# Mutations in a minibinder against a PocR sensory domain-containing protein

The target is a PocR sensory domain-containing protein from Victivallis.

Target sequence: MQEIEAILDNLADLTGLMVIWKEANGSGCGFSARHTFHLCGFCNAVKSSPELLQRCSRNDSQLLAREAGQRRAPFLHRCHAGATELVIPLFENGRCRELLLAGVFRSAESNCPYPEQEAAFTALPCRNADTLRTVERLLASLVPLLRERRDRARLAEAGRTVRDARIAAVLAALRGNPGEKFTAAAFARRSNLSESRFIHLFKQETGLSFSDCLRRERLREARRLLTETDLPLSQIALACGFHDQSHLGNAFRQETGLTPRAFRRRFGREKNF

Starting binder sequence: MKKEEIKKIIKIYKEEGKKKAVKKLLEKIFEDPEDQDAYKLLFYVFLATNKDDEEREKLFQELL

Folding the sequences together gives this model.
């Protein structure tokens, strides 16, 4: 988490914008306040009015999430106070669960409809379309790696609660080489356990079935290869331990809500955001 | 990030393309998240995408 916060801090310094990573409903997702809440002078000034605070709360908890679910791609969102924010929706299991935000800023044509807040609005950074496109591409290039690192941190936290050394070794094997041919029977044999006892012990120690854990690690590797390489989808499928491209496609869509091709197009290292 | 490393990545961009330059920069960022030059260079690589060769050279010289 500290590594990820350092990246978010440096992105904020580079762009001159707040960089926020939160749940789509407006709740925090484990980052410090500077990456969870809109703490700029303009937003603070708007929120000092109880009526406007209520509108900000509705925007942050409802309107952003609704638009993100409809668009399913990066977009610019203008709030009730006239400030704009770049929104990158992050999907899990076909639903927008989180948002990565960069803002708030104004354009040359934008205004604040609240006269008392006009001075604070004018002090916002002003951004043109070319700069915003560049910021979007930069953030999009980092999203898959940021998500991978957070997913690895969550799995490492789960692994730190595992007390059985045999189960810990199985987790390490799945994380290290998810494309290898693994079976519960083979690991049970290596551990001097029946297959039935291995399956129960694995779930008791990890909270996940063996097959679910393996599938998640394979899909994590598939996401990495889709974003970091130009390998054909058929080669990615085989490298990640799927039978073929169709098997990868079905599992990947079920997990992410996107086809592998659509995911690469949206989040690939080259472009299209 | 040292000037020599920046020049190497700019060379990769010119000779091998944006994809490989971006990959190298992402590796640098995750190896050292506090290396501000890596973030700057990544920004300039994306900014250069829609520029002609002369304008791209100006951008990279400005960075150096």
């Amino acid at each position: 988490m500290q590594e990820i916060e350092a990246i978010l801090d440096n992105l904020a310094d580079l762009t001159g914008l707040m960089v926020i990573w939160k749940e789509a409903n407006g709740s925090g997702c484990g980052f410090s306040a500077r990456h969870t809440f809109h703490l700029c002078g303009f937003c603070n000034a708007v929120k000092s009015s109880p009526e406007l605070l209520q509108r900000c709360s509705r925007n942050d908890s409802q309107l952003l999430a609704r638009e993100a679910g409809q668009r399913r791609a990066p977009f610019l969102h203008r709030c009730h106070a006239g400030a704009t924010e770049l929104v990158i929706p992050l999907f899990e299991n076909g639903r927008c669960r989180e948002l990565l935000l960069a803002g708030v800023f104004r354009s040359a044509e934008s205004n604040c409809p609240y006269p008392e807040q006009e001075a604070a609005f004018t002090a916002l950074p002003c951004r043109n379309a070319d700069t915003l496109r560049t910021v979007e591409r930069l953030l999009a290039s980092l999203v898959p790696l940021l998500r991978e690192r957070r997913d690895r941190a969550r799995l490492a936290e789960a692994g730190r609660t595992v007390r059985d050394a045999r189960i810990a070794a199985v987790l390490a094997a799945l994380r290290g080489n998810p494309g290898e041919k693994f079976t519960a029977a083979a690991f049970a044999r290596r551990s001097n356990l029946s297959e039935s006892r291995f399956i129960h012990l694995f779930k008791q120690e990890t909270g996940l079935s063996f097959s679910d854990c393996l599938r998640r690690e394979r899909l994590r590797e598939a996401r990495r290869l889709l974003t970091e390489t130009d390998l054909p989808l058929s080669q990615i499928a085989l490298a990640c331990g799927f039978h073929d491209q169709s098997h990868l496609g079905n599992a990947f869509r079920q997990e992410t809500g996107l086809t592998p091709r659509a995911f690469r197009r949206r989040f690939g290292r080259e472009k299209n955001f | 990030m040292k000037k020599e490393e920046i020049k190497k990545i700019i060379k990769i961009y010119k000779e091998e393309g944006k994809k490989k330059a971006v990959k190298k920069l992402l590796e640098k960022i995750f190896e050292d998240p506090e290396d501000q030059d890596a973030y700057k260079l990544l920004f300039y690589v994306f900014l250069a995408t829609n520029k002609d060769d002369e304008e791209r050279e100006k951008l990279f010289q400005e960075l150096l």

All structures and effects described here are computed predictions, and none has been confirmed by experiment.

## I29→L

I29→L is a predicted gain for binding over the starting design. Both isomers, in binder helix 2, rest against target I7. Nearby, binder P33 moves from target I7 to E3 and A6, binder Q36 gains a hydrogen bond to target N10, and binder F30 leaves target L142 and L145. The benefit may come from this rearrangement. The mutant becomes the template, the best design so far, on which further mutations are made.

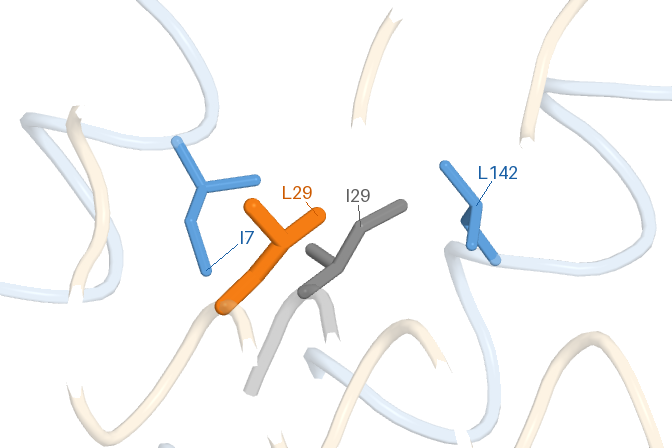
I29→L is shown with the old side chain in gray, the new one in orange, and target I7 and L142 in blue. In every panel, a dashed line is a polar contact in that particular model; the text goes by what most predictions agree on, which may be fewer bonds.

## F46→R

After F46→R, the binder is expected to show a large loss in affinity relative to the template. In binder helix 3, F46 lies against target R137, L138 and S141, whereas the mutant cannot be placed reliably. Arginine probably suits neither the nonpolar L138 nor the positive R137.

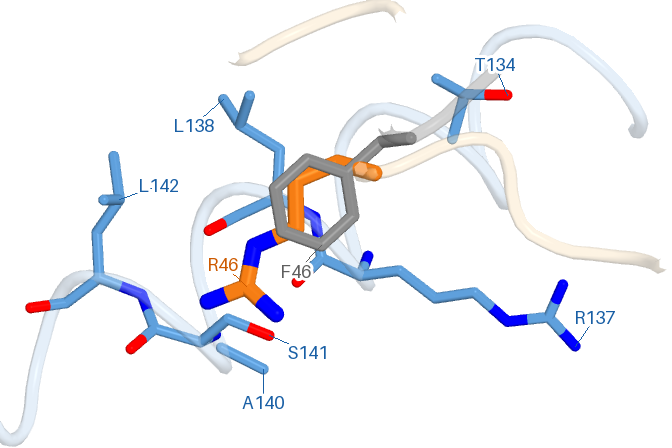
F46→R is laid onto the template's pose, near target R137, L138 and S141.

## F43→R

Taken on its own, F43→R appears to disfavor binding in the model. The helix 3 phenylalanine contacts target L14 and T134. With arginine, the binder adopts a different pose, in which this residue meets target L145 and F267, forms a salt bridge with E148 and hydrogen-bonds to T227. These contacts apparently do not compensate for the original packing, and the template is retained.

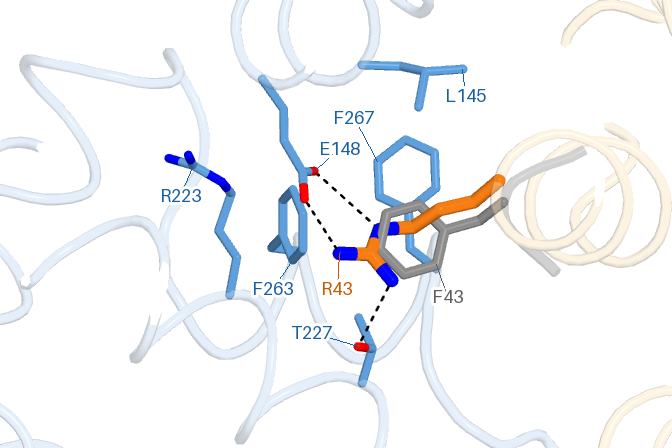
F43→R is shown in the new pose with target L145, E148, T227 and F267.

## V22→I, Q36→M and F46→M

Modeling suggests that, upon V22→I, Q36→M and F46→M, the binder loses much affinity. Binder position 22 gives up a marginal contact with target L142, and M36 trades the hydrogen bond to target N10 for packing against N10 and L14. Binder M46 keeps target R137 and L138 and adds a backbone hydrogen bond to T134, but loses S141. The pose shifts, and binder L26 and L29 lose nonpolar contacts. No single mutation can be blamed, and none is kept.

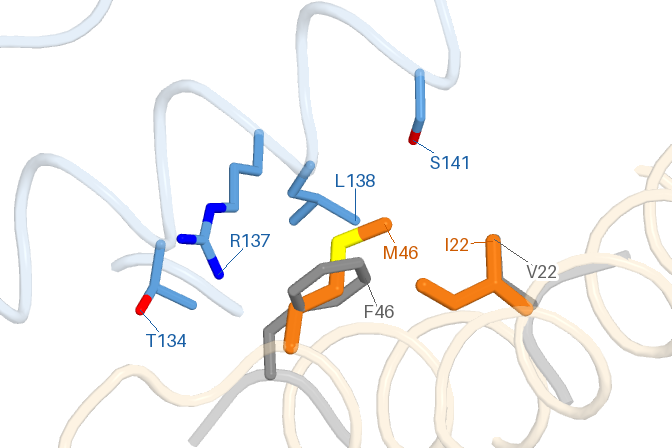
F46→M and V22→I are shown in the new pose with target T134, R137, L138 and S141.

## P33→A, E34→Q and F46→Y

The predicted effect of P33→A, E34→Q and F46→Y is to reduce binding sharply. In the template, loop residues P33 and E34 both hydrogen-bond to target N10, the proline through the backbone, and P33 also meets target E3 and A6. The mutant has no dependable placement, so contacts cannot distinguish a disturbed loop from a poorly tolerated hydroxyl at position 46. The template stands.

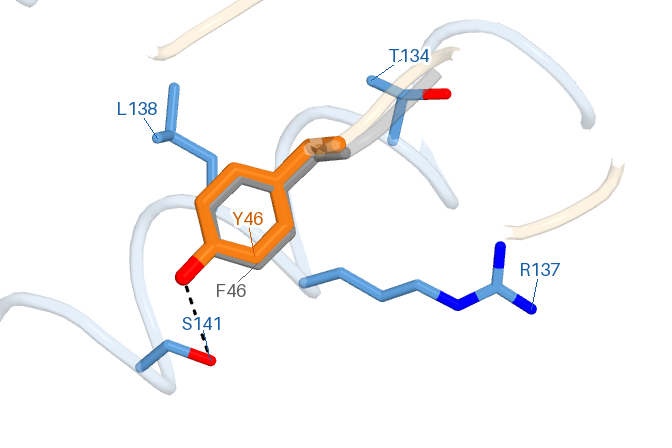
F46→Y is shown with target T134, R137, L138 and S141.

## Y39→L and F46→I

Y39→L with F46→I is a large predicted loss for binding. Binder Y39, in helix 3, covers target I7, N10 and L11, while F46 covers the patch around target L138. With both rings gone, the binding geometry becomes uncertain. Smaller aliphatic side chains may fill these surfaces poorly, although the two effects cannot be separated.

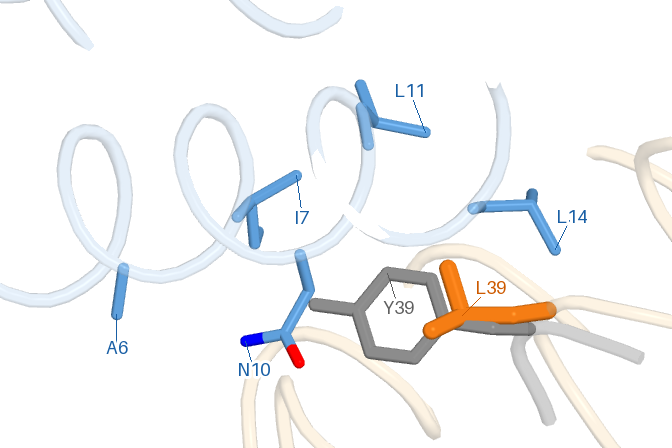
Y39→L is laid onto the template's pose, near target I7, N10 and L11.

## E34→R

After E34→R, the binder is expected to show lower affinity than the template. The loop glutamate hydrogen-bonds to target N10, which arginine only grazes. A carboxylate can accept a hydrogen bond from the asparagine amide and a guanidinium group cannot, which plausibly explains the cost in this pose.

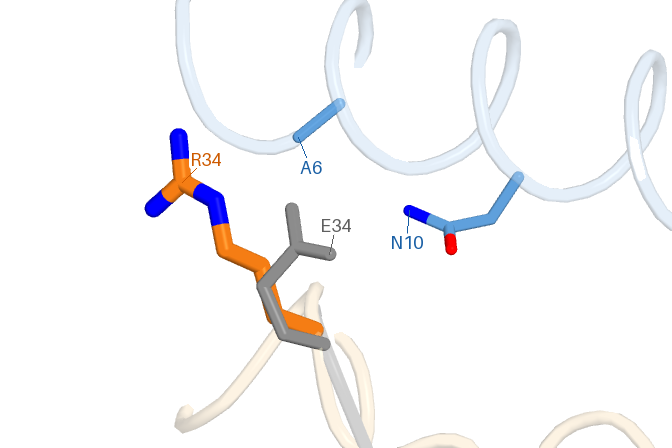
E34→R is shown with target A6 and N10.

## L26→Q and Q36→K

Taken together, L26→Q and Q36→K appear to favor binding in the model. Binder position 26, in helix 2, exchanges packing against target L142, L145 and L146 for a hydrogen bond to the backbone of S141. Binder K36 only brushes target N10, where glutamine makes a hydrogen bond. As the pose shifts, binder L29 and F30 leave target I7, F30 gains a backbone hydrogen bond to target R149, and binder K18 approaches the like-charged target R137. Neither mutation can be credited alone, and both enter the template.

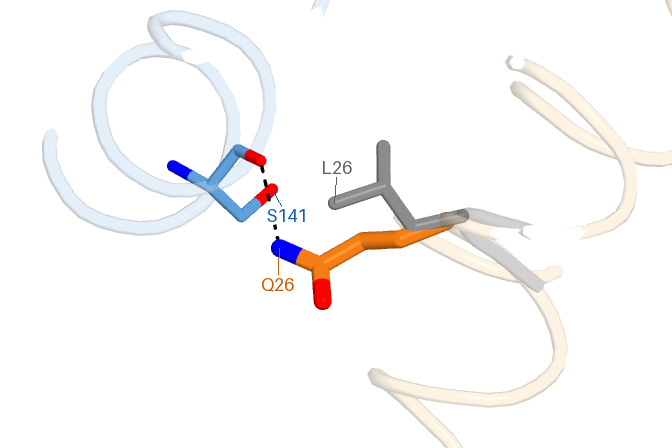
L26→Q is shown in the new pose with target S141.

## K18→E, Q26→L and L47→A

Modeling suggests that, upon K18→E, Q26→L and L47→A, the binder gains affinity. In binder helix 2, E18 replaces the like-charge encounter with target R137 by a salt bridge. The restored L26 loses the hydrogen bond and lightly contacts target S141, L142 and F267, while binder A47 retains little of leucine's contact with target T134. The charge reversal is the most plausible contributor, but it is not tested alone. All three mutations are carried forward.

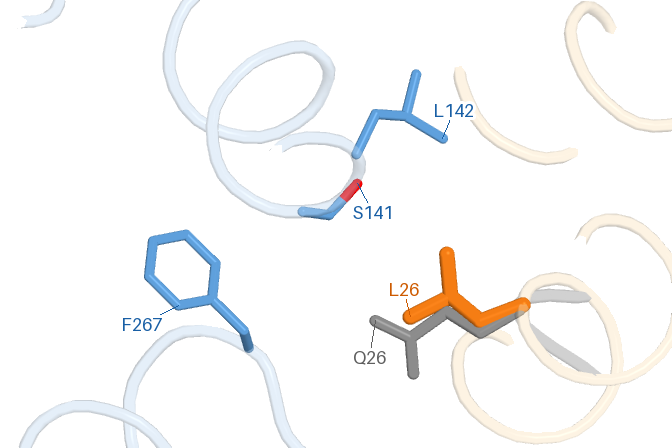
Q26→L is shown in the new pose with target S141, L142 and F267.

## K19→L, L26→F and F30→W

Relative to the template, K19→L, L26→F and F30→W greatly reduce predicted binding. Binder position 19 stays peripheral, and F26 reaches target L145, L146 and R149. Binder W30 lies against target E3, I4, I7 and R149, without phenylalanine's packing on P144 and L145 or its backbone hydrogen bond to R149. The bulkier rings may displace helix 2 from a better fit despite finding new partners.

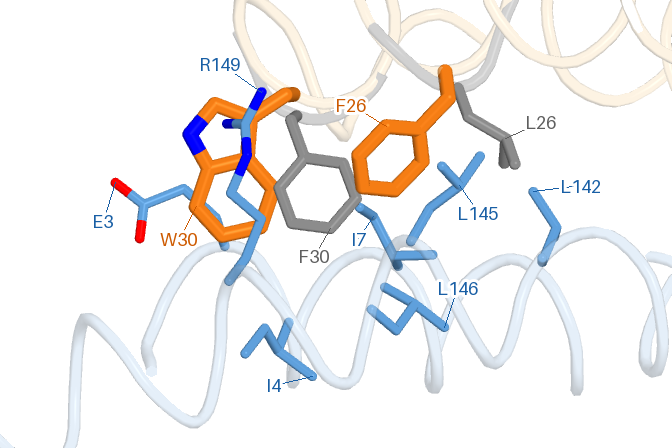
F30→W and L26→F are shown in the new pose with target E3, I4, I7, L145, L146 and R149.

## L42→V, F46→Q and N50→Q

The combination of L42→V, F46→Q and N50→Q is a large computed loss for binding. In helix 3 of the template, L42 contacts target L138 and L142, F46 shares L138, and N50 skims target R133. No reliable pose emerges for the mutant. Shortening one hydrophobic side chain and making its neighbor polar probably undermines the packing around target L138.

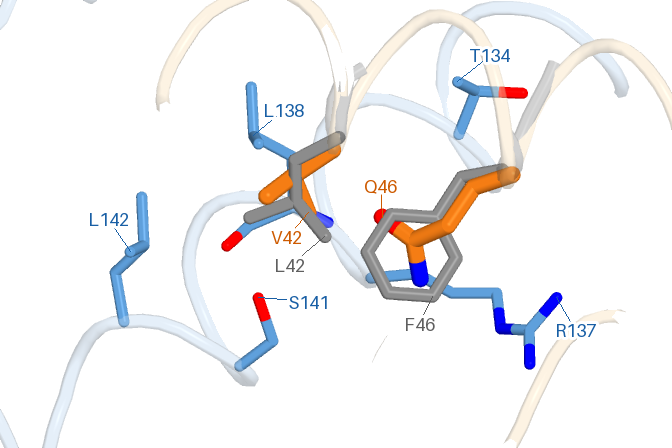
F46→Q and L42→V are laid onto the template's pose, near target R137, L138, S141 and L142.

## E27→L, L29→K and A47→I

After E27→L, L29→K and A47→I, the binder is expected to fall far below the template in affinity. Binder position 27 loses a faint contact with target R269, position 29 loses those with target L142, L145 and R149, and position 47 still only grazes target T134. Elsewhere, binder F30 trades target P144 for L142, and binder K36 leaves target N10, though new hydrogen bonds also form. These mixed changes do not explain so large a loss.

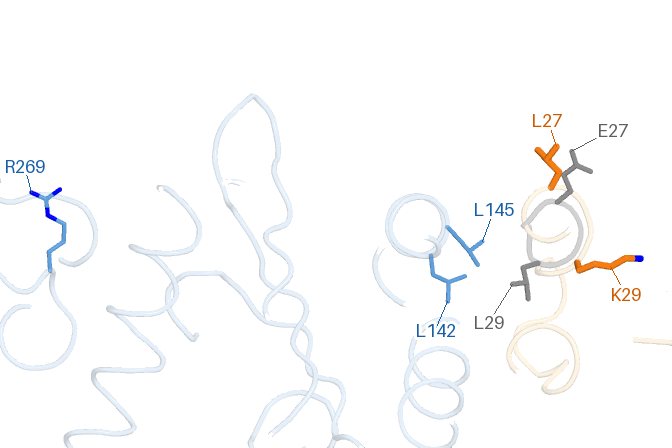
E27→L and L29→K are shown with target L142, L145 and R269.

## F46→R in the current template

On its own, F46→R appears to strongly disfavor predicted binding in this template too. Here the arginine can be placed: it hydrogen-bonds to target S141 but loses L138 and sits against the positive R137. This supports the inference that lost nonpolar packing and charge repulsion both contribute.

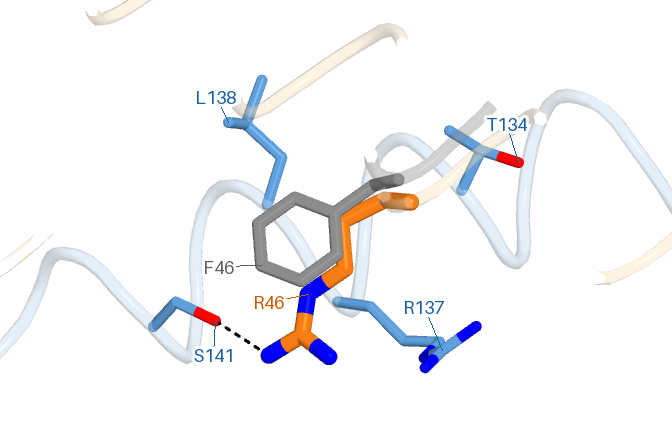
F46→R is shown with target T134, R137, L138 and S141.

## E34→L

Modeling suggests that, upon E34→L, the binder gains affinity. In the current pose, the loop glutamate no longer bonds to target N10 and instead lies against the like-charged target E3. Leucine keeps that packing and presumably relieves the repulsion. Unlike the earlier E34→R, it has no hydrogen bond to sacrifice. The mutation joins the template.

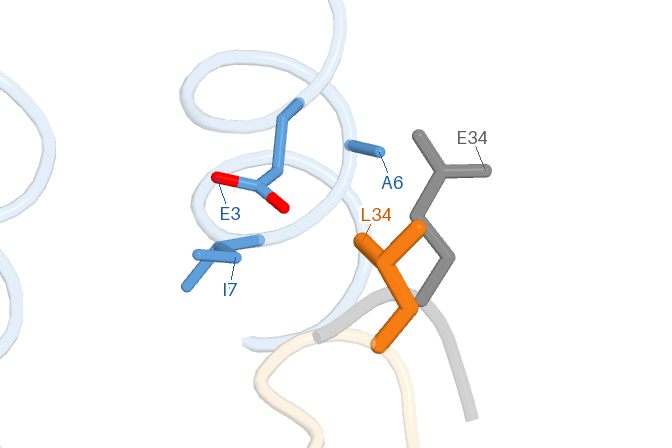
E34→L is shown with target E3, A6 and I7.

## E27→M, E31→Q and F43→W

E27→M, E31→Q and F43→W together do essentially nothing to predicted binding. Binder M27 still contacts target R269 but lacks glutamate's hydrogen bonds to the backbone of R269 and E270, and Q31 has no persistent partner. Binder W43 keeps target T134 and L138 and adds T15 and V135. Broader packing may offset the lost hydrogen bonds, or each change may matter little. The template is unchanged.

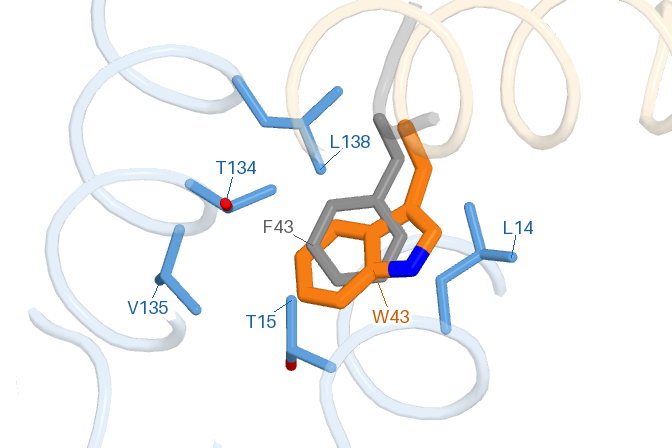
F43→W is shown with target T15, T134, V135 and L138.

## L26→M

L26→M is predicted to be binding-neutral. Methionine preserves leucine's contact with target F267 and extends to S141 and L142. The added reach of this flexible side chain brings no evident advantage, so leucine stays.

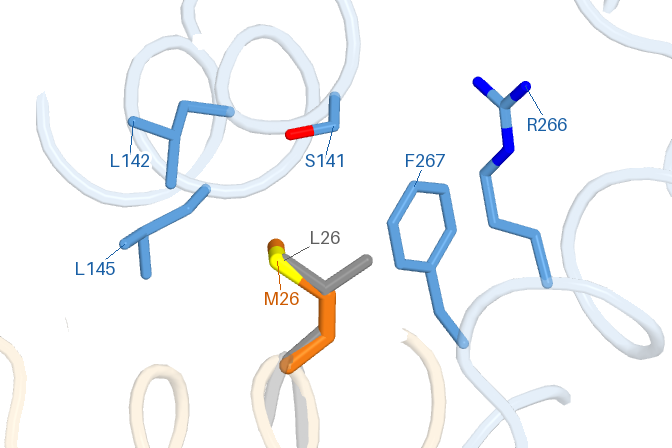
L26→M is shown with target S141, L142 and F267.

## Final design and target preferences

The best design carries K18→E, I29→L, E34→L, Q36→K and L47→A, and its predicted binding is far better than that of the starting design.

Final binder sequence: MKKEEIKKIIKIYKEEGEKKAVKKLLEKLFEDPLDKDAYKLLFYVFAATNKDDEEREKLFQELL

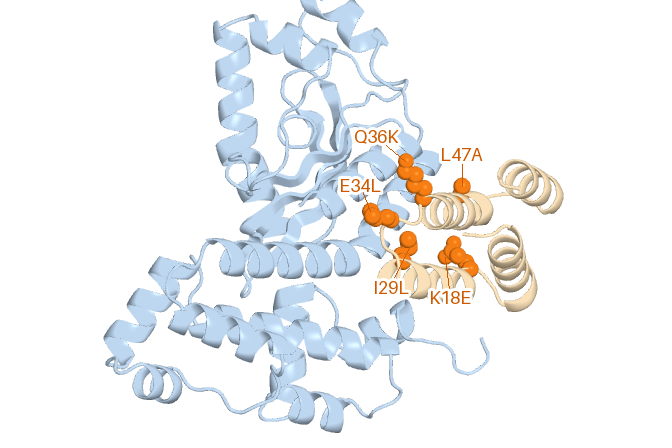
The final complex is shown with the target in pale blue, the binder in pale orange, and the side chains that differ from the start as orange spheres.

The predictions favor a large hydrophobic face on binder helix 3. Its Y39 meets target I7, L142 and L145, while binder L42, F43 and F46 surround target L138. Phenylalanine is preferred at position 46: every mutant replacing it fares far worse, although only arginine is tested alone. Position 43 disfavors arginine but appears to tolerate tryptophan. In helix 2, F30 covers target P144 and L145, position 26 accepts leucine or methionine against target F267, and leucine is favored over isoleucine at position 29.

Around this core, the predictions favor side chains matched to nearby charges, with glutamate at binder position 18 opposite target R137 and leucine at position 34 beside target E3. The final model also pairs binder K20 with target E270, and binder E27 with the backbone of target R269 and E270. The predictions argue against like-charge pairs, against shrinking several helix 3 contact residues at once, and, more tentatively, against enlarging positions 26 and 30 together.